Researcher: The target is an SCP2 sterol-binding domain-containing protein from an Actinomycetes bacterium.

Target sequence: MGGLNMPEFPTEDWFQAYVEAINASEEYAEFAATWEGDVVIQIDAEPDKGVTEDVHGLLDLWHGGCRGGGIVDEERAAAAEFAVRAPYSRWKDVIHGDLEPIKGLVQGKLRVRGDLPKILRYVKGTQELAYIAGQVDTTFPDES

Starting nanobody, numbered sequentially: EVQLVESGGGLVQAGGSLRLSCVASGITLEDAFMAWYRQPPGNERDWVATIIGEYTFYADSVKGRFTVSRDNAKNTLYLQMNSLEPEDTATYYCWDMERKIWGQGTLVTVSS

Predicted starting complex, target first:
């Protein structure tokens, strides 16, 4: 066992920590109580920043929680009801609180496959998911 | 048939105010996801503001100066523009995000 662990974004360990954090949030449970639909976070590679391949992180979001998740292949990712796509550095901006997620969705900086209006009916839930991601003790491959 | 008709544009001096209107027919604005965009001369359309239910969102360049609102009784979307600057000169459009329908636009010219 190592000491205190801070998962690196966007690794499997990071997505598992994120799923745990989502399920610990009473706010998310309230704000997204009626949400049904899995979501893939698609992270486009930026090799010069240490992310050499695209990453598809699945979140099985259901009734104010997440029933599971983690990194999946492209075939499984394509089967999800929603995908939200952006480059690694833009996702880092979301995690740091530098890109507000609703603005990102509306401006197309976070590109959606699926019913965007459904996502936007859950404004507080969407904002809470980004806040929770920012609360994960995260390391980034392009930061010391 | 869904139609969006903007009005209220015109010529205004820097520091002045205008209120734009977008009258909708064929939809109920209360249930709609609506936005304002603007197209400066010779440029692409830029996002200005969005209203979704009770939530409003603004581009950084207009935050604190512009206010989006809706009058459900008149089925009308508004953009109140205060402290106008020459850089606000553009054709302003309302946009129905779900149906992907633009209005025809209303020209705002801000003079020095």

Modeller: All structures and effects here come from computation, with none measured experimentally.

Researcher: What happens with the binder swaps Leu29Ile in CDR1 and Ile52Val in CDR2?

Modeller: The predicted effect is negative. Neither the starting design nor this variant has a reliable placement on the target, so contacts cannot explain it. The starting design remains the parent.

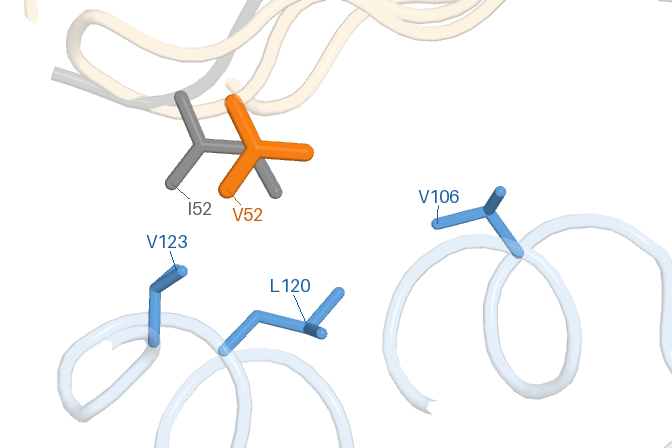
Ile52Val near target Val106, Leu120 and Val123, with the old side chain gray, the new one orange and target residues blue. In every panel, a dashed line is a polar contact in that particular model; the text follows the consensus of the predictions, so the two can differ.

Researcher: And Tyr58Glu in CDR2 with Met97Phe in CDR3?

Modeller: Predicted affinity rises, and this becomes the parent. A defined binding position emerges, with Glu58 making a backbone hydrogen bond to target Lys103 and Phe97 resting against target Val106. An acid near lysine and an aromatic ring against valine both make chemical sense, but their contributions cannot be separated.

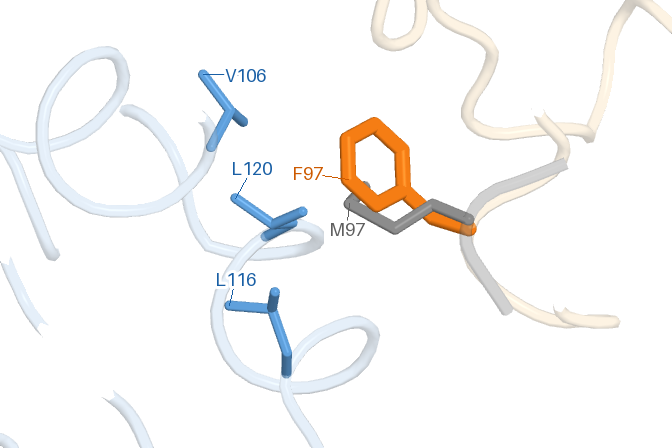
Met97Phe with target Val106, Leu116 and Leu120.

Researcher: What about Phe97Val and Glu98Ile, both in CDR3?

Modeller: That pair is computed to be strongly unfavorable, and the placement becomes uncertain. In the parent, Phe97 meets target Val106, while Glu98 lies against target Pro117 and forms a salt bridge with Arg121. Valine has less reach and isoleucine cannot pair with a charge, so either could be responsible.

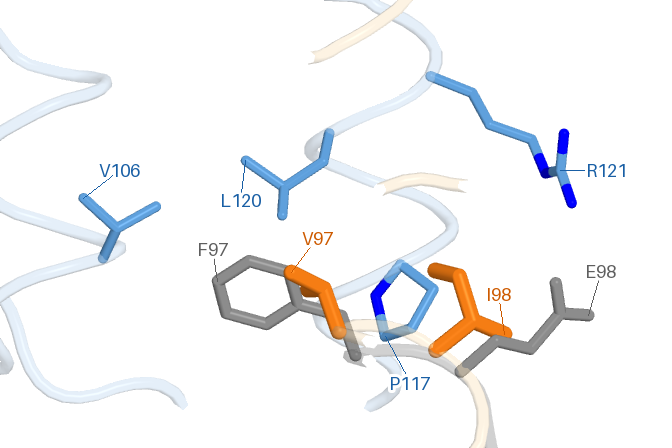
Glu98Ile and Phe97Val overlaid on the parent's pose, with target Val106, Pro117, Leu120 and Arg121.

Researcher: How does Asp31Glu in CDR1 fare with Tyr55Phe in CDR2?

Modeller: The predicted effect is positive, and both swaps carry forward. Position 31 has no consistent target contact before or after. Phe55 sits against target Val123 and Lys124, as tyrosine did. Dropping the hydroxyl may suit the valine and the lysine's hydrocarbon stem, but the contacts don't reveal which swap helps.

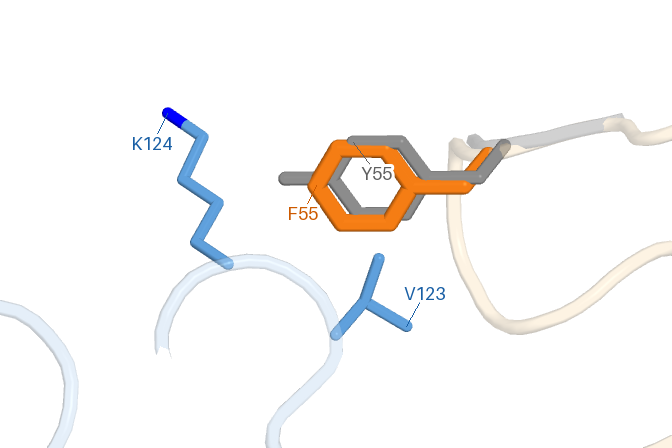
Tyr55Phe with target Val123 and Lys124.

Researcher: Suppose CDR2 takes Phe55Gln and Phe57Ile.

Modeller: Predicted affinity falls sharply, with no dependable binding position left. The parent's Phe55 covers target Val123 and Lys124, and its Phe57 covers Glu100 and Ile102. A polar amide and a smaller branched chain probably cannot replace those broad rings, though one swap might account for the whole loss.

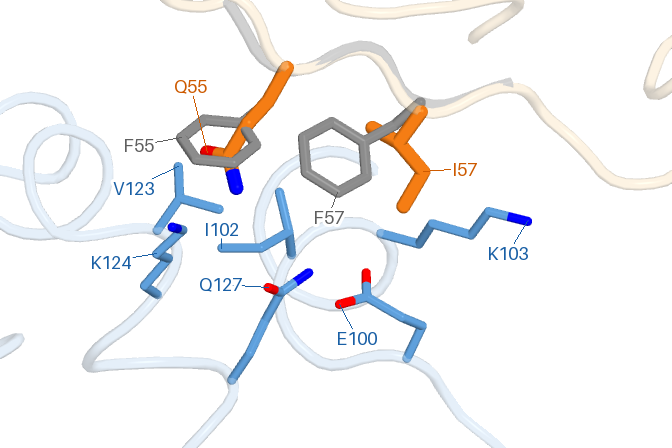
Phe57Ile and Phe55Gln overlaid on the parent's pose, with target Glu100, Ile102, Lys103, Val123, Lys124 and Gln127.

Researcher: What does Phe33Leu in CDR1 do alongside Phe97Val?

Modeller: Predicted affinity is about level, so the parent stays. Leu33 keeps phenylalanine's contacts with target Pro117 and Arg121 but loses Leu120. Val97 leaves Val106 and only grazes Pro117 and Leu120, while binder Glu31 gains a backbone hydrogen bond to Arg121. Since Val97 is tolerated here, Glu98Ile looks the likelier cause of the earlier loss, unless Leu33 is compensating.

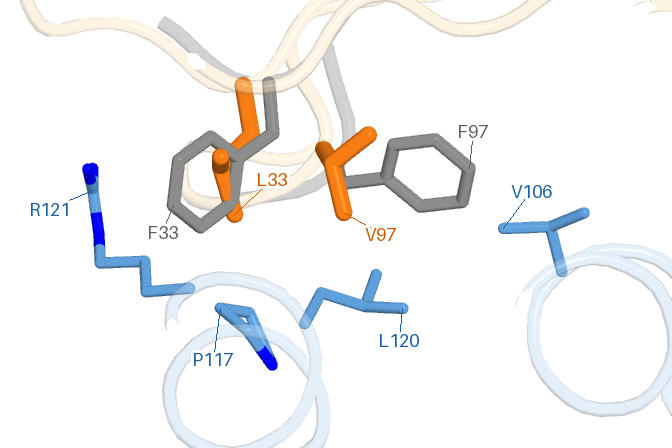
Phe33Leu and Phe97Val with target Val106, Pro117, Leu120 and Arg121.

Researcher: And Thr50His with Ile52Val, in CDR2?

Modeller: The predicted effect is strongly negative, and the nanobody can no longer be placed reliably. The parent's Thr50 just brushes target Val106, and Ile52 nestles against Leu120 and Val123. Histidine may crowd that hydrophobic surface, or valine may leave a gap. Both variants containing Ile52Val fare worse, but neither isolates it.

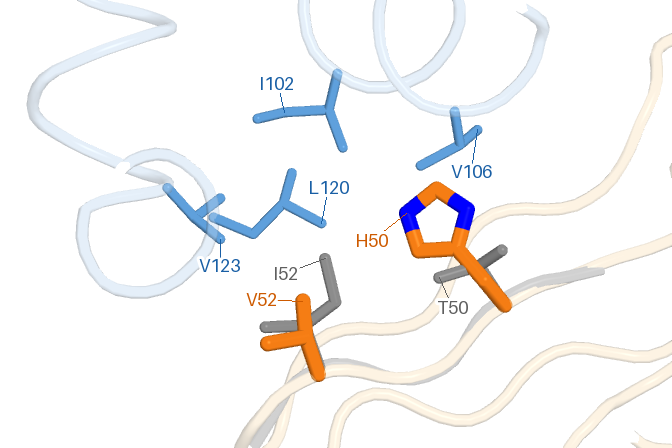
Ile52Val and Thr50His overlaid on the parent's pose, with target Ile102, Val106, Leu120 and Val123.

Researcher: What about Phe33Trp alone?

Modeller: It is computed to be highly unfavorable, leaving the binding position unresolved. Phe33 fits against target Pro117, Leu120 and Arg121, and tryptophan's larger double ring is probably too bulky for that space.

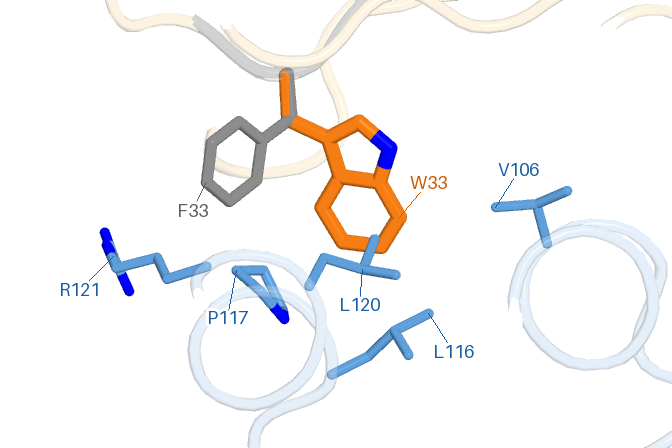
Phe33Trp overlaid on the parent's pose, with target Val106, Leu116, Pro117, Leu120 and Arg121.

Researcher: And Phe33Ile?

Modeller: Predicted affinity rises substantially, making this the parent. Ile33 retains the contacts with target Pro117, Leu120 and Arg121. Binder Glu31 also gains the backbone hydrogen bond to Arg121, and binder Phe57 reaches Val123. A compact hydrophobic side chain may let the neighboring loops settle closer. Leucine also allowed that hydrogen bond, but missed Leu120 and came paired with another swap.

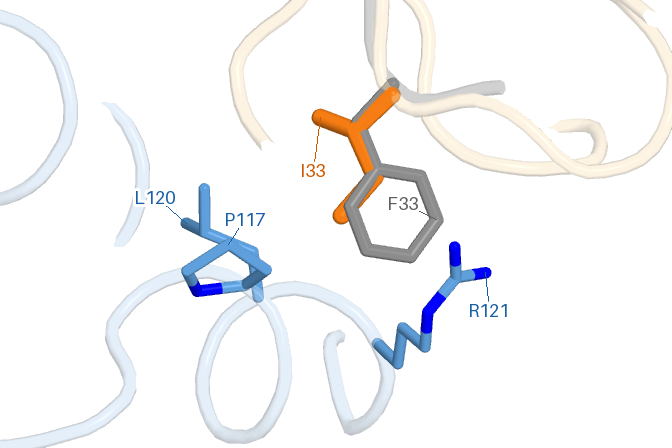
Phe33Ile with target Pro117, Leu120 and Arg121.

Researcher: How does Phe97Ile compare with this parent?

Modeller: The predicted effect is neutral, and Phe97 stays. Its ring now spans target Val106, Leu116 and Leu120, whereas isoleucine keeps only Leu120. Those lost contacts apparently matter little, suggesting some freedom in side-chain size here.

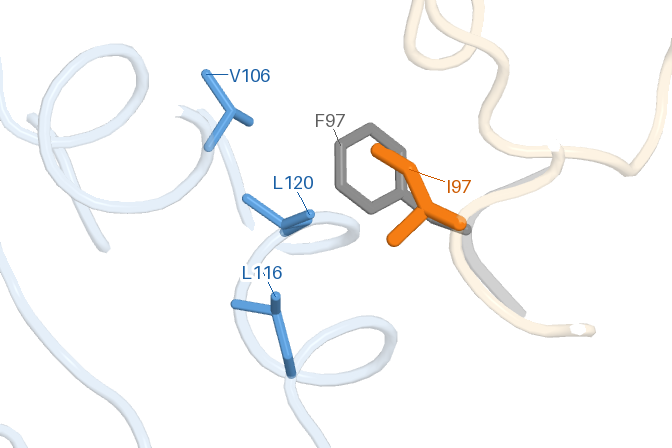
Phe97Ile with target Val106, Leu116 and Leu120.

Researcher: What follows from Phe57Gly?

Modeller: Predicted affinity falls steeply. Phe57 lies across target Glu100, Ile102, Lys103 and Val123, and glycine maintains none of these contacts. Binder Phe55 picks up Ile102 but gives up Lys124. Removing the ring probably uncovers hydrophobic surface, and glycine may also loosen CDR2.

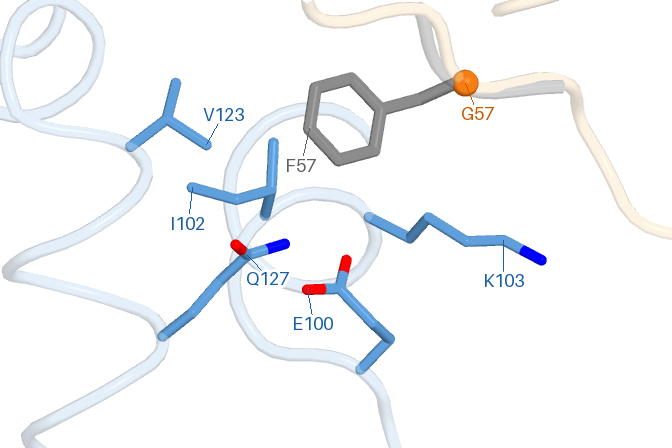
Phe57Gly with target Glu100, Ile102, Lys103, Val123 and Gln127.

Researcher: What about Glu31Trp with Ile52Met?

Modeller: Together they are computed to be very unfavorable. Yet Trp31 preserves the backbone hydrogen bond to target Arg121, and Met52 still meets Leu120 and Val123. Binder Lys63 now approaches target Lys103, which may add repulsion. The contacts otherwise leave the loss unexplained, and neither swap can be singled out.

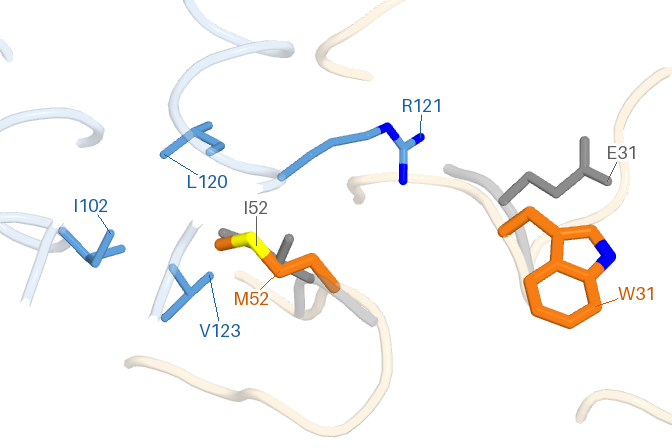
Ile52Met and Glu31Trp with target Ile102, Leu120, Arg121 and Val123.

Researcher: And Phe97Tyr?

Modeller: Predicted affinity is essentially unchanged, so the parent stands. Tyrosine keeps target Val106 and Leu120 and loses Leu116. The added hydroxyl seems to be accommodated without benefit.

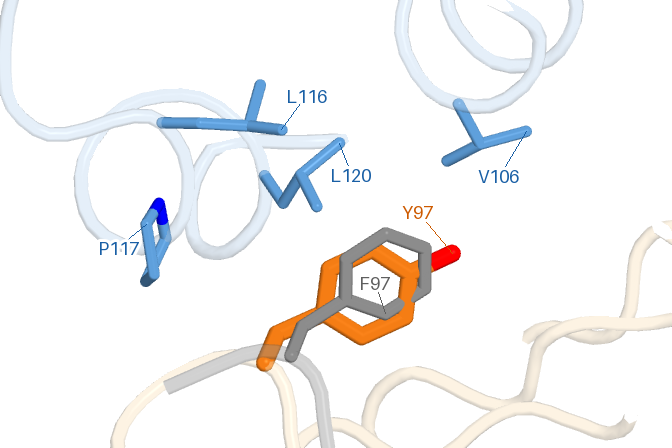
Phe97Tyr with target Val106, Leu116, Pro117 and Leu120.

Researcher: What if Ile33Arg accompanies Phe97Tyr?

Modeller: The predicted effect is severely negative, and no trustworthy placement remains. Tyr97 alone is neutral, which points to Arg33. Where isoleucine meets target Pro117, Leu120 and Arg121, a long, positively charged side chain would probably crowd the hydrophobic residues and repel the arginine.

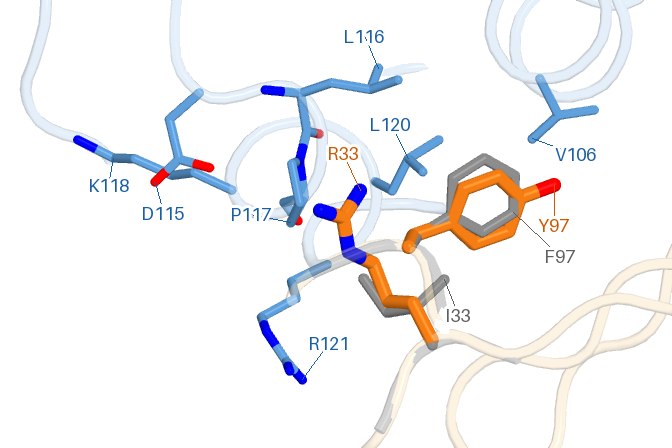
Ile33Arg and Phe97Tyr overlaid on the parent's pose, with target Val106, Asp115, Leu116, Pro117, Lys118, Leu120 and Arg121.

Researcher: And Ile33Phe with Phe97Tyr?

Modeller: Predicted affinity falls. Tyr97 again loses target Leu116, and Phe33 touches Pro117, Leu120 and Arg121 as isoleucine does. However, binder Glu31 loses its hydrogen bond to Arg121, and binder Phe57 loses Val123. This reverses the gains seen with Phe33Ile, supporting the inference that position 33 shapes how the surrounding loops fit.

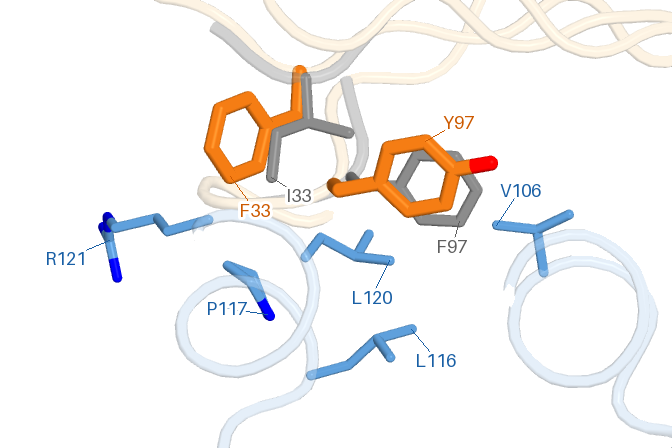
Phe97Tyr and Ile33Phe with target Val106, Leu116, Pro117, Leu120 and Arg121.

Researcher: Which design comes out best overall?

Modeller: The one carrying Asp31Glu, Phe33Ile, Tyr55Phe, Tyr58Glu and Met97Phe. Its predicted affinity is far above the starting design's, and its interface is modelled with confidence.

Final sequence: EVQLVESGGGLVQAGGSLRLSCVASGITLEEAIMAWYRQPPGNERDWVATIIGEFTFEADSVKGRFTVSRDNAKNTLYLQMNSLEPEDTATYYCWDFERKIWGQGTLVTVSS

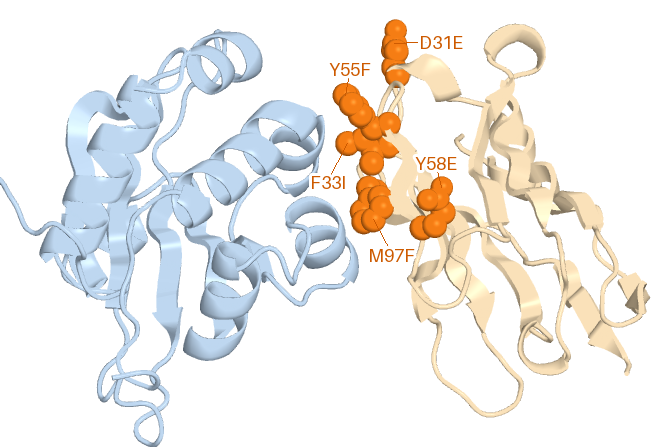
The final complex, with the target pale blue, the binder pale orange and side chains that differ from the start as orange spheres.

Researcher: What does this target want from a binder?

Modeller: The predictions favor hydrophobic side chains over the target's helical patch of Ile102, Val106, Leu116, Pro117, Leu120 and Val123. The clearest preferences on the binder are compact isoleucine at 33 and a large side chain such as phenylalanine at 57. Ile52 and Phe55 extend that coverage, though they change only in paired swaps. Position 97 accepts phenylalanine, tyrosine or isoleucine. Framework Trp47, never varied, lies against target Lys103, Val106 and Gln107.

Around that patch, the favored design meets positive target residues with acids. Binder Glu98 forms a salt bridge with Arg121, and framework Asp60 forms one with Lys103. Glu31 and Glu58 add backbone hydrogen bonds to Arg121 and Lys103 respectively, which may not require an acidic side chain.

The predictions argue against aromatic bulk or positive charge at 33, and against glycine at 57. With less certainty, because the swaps come in pairs, they also discourage removing the acid at 98, replacing Ile52, or introducing tryptophan at 31, histidine at 50 or glutamine at 55.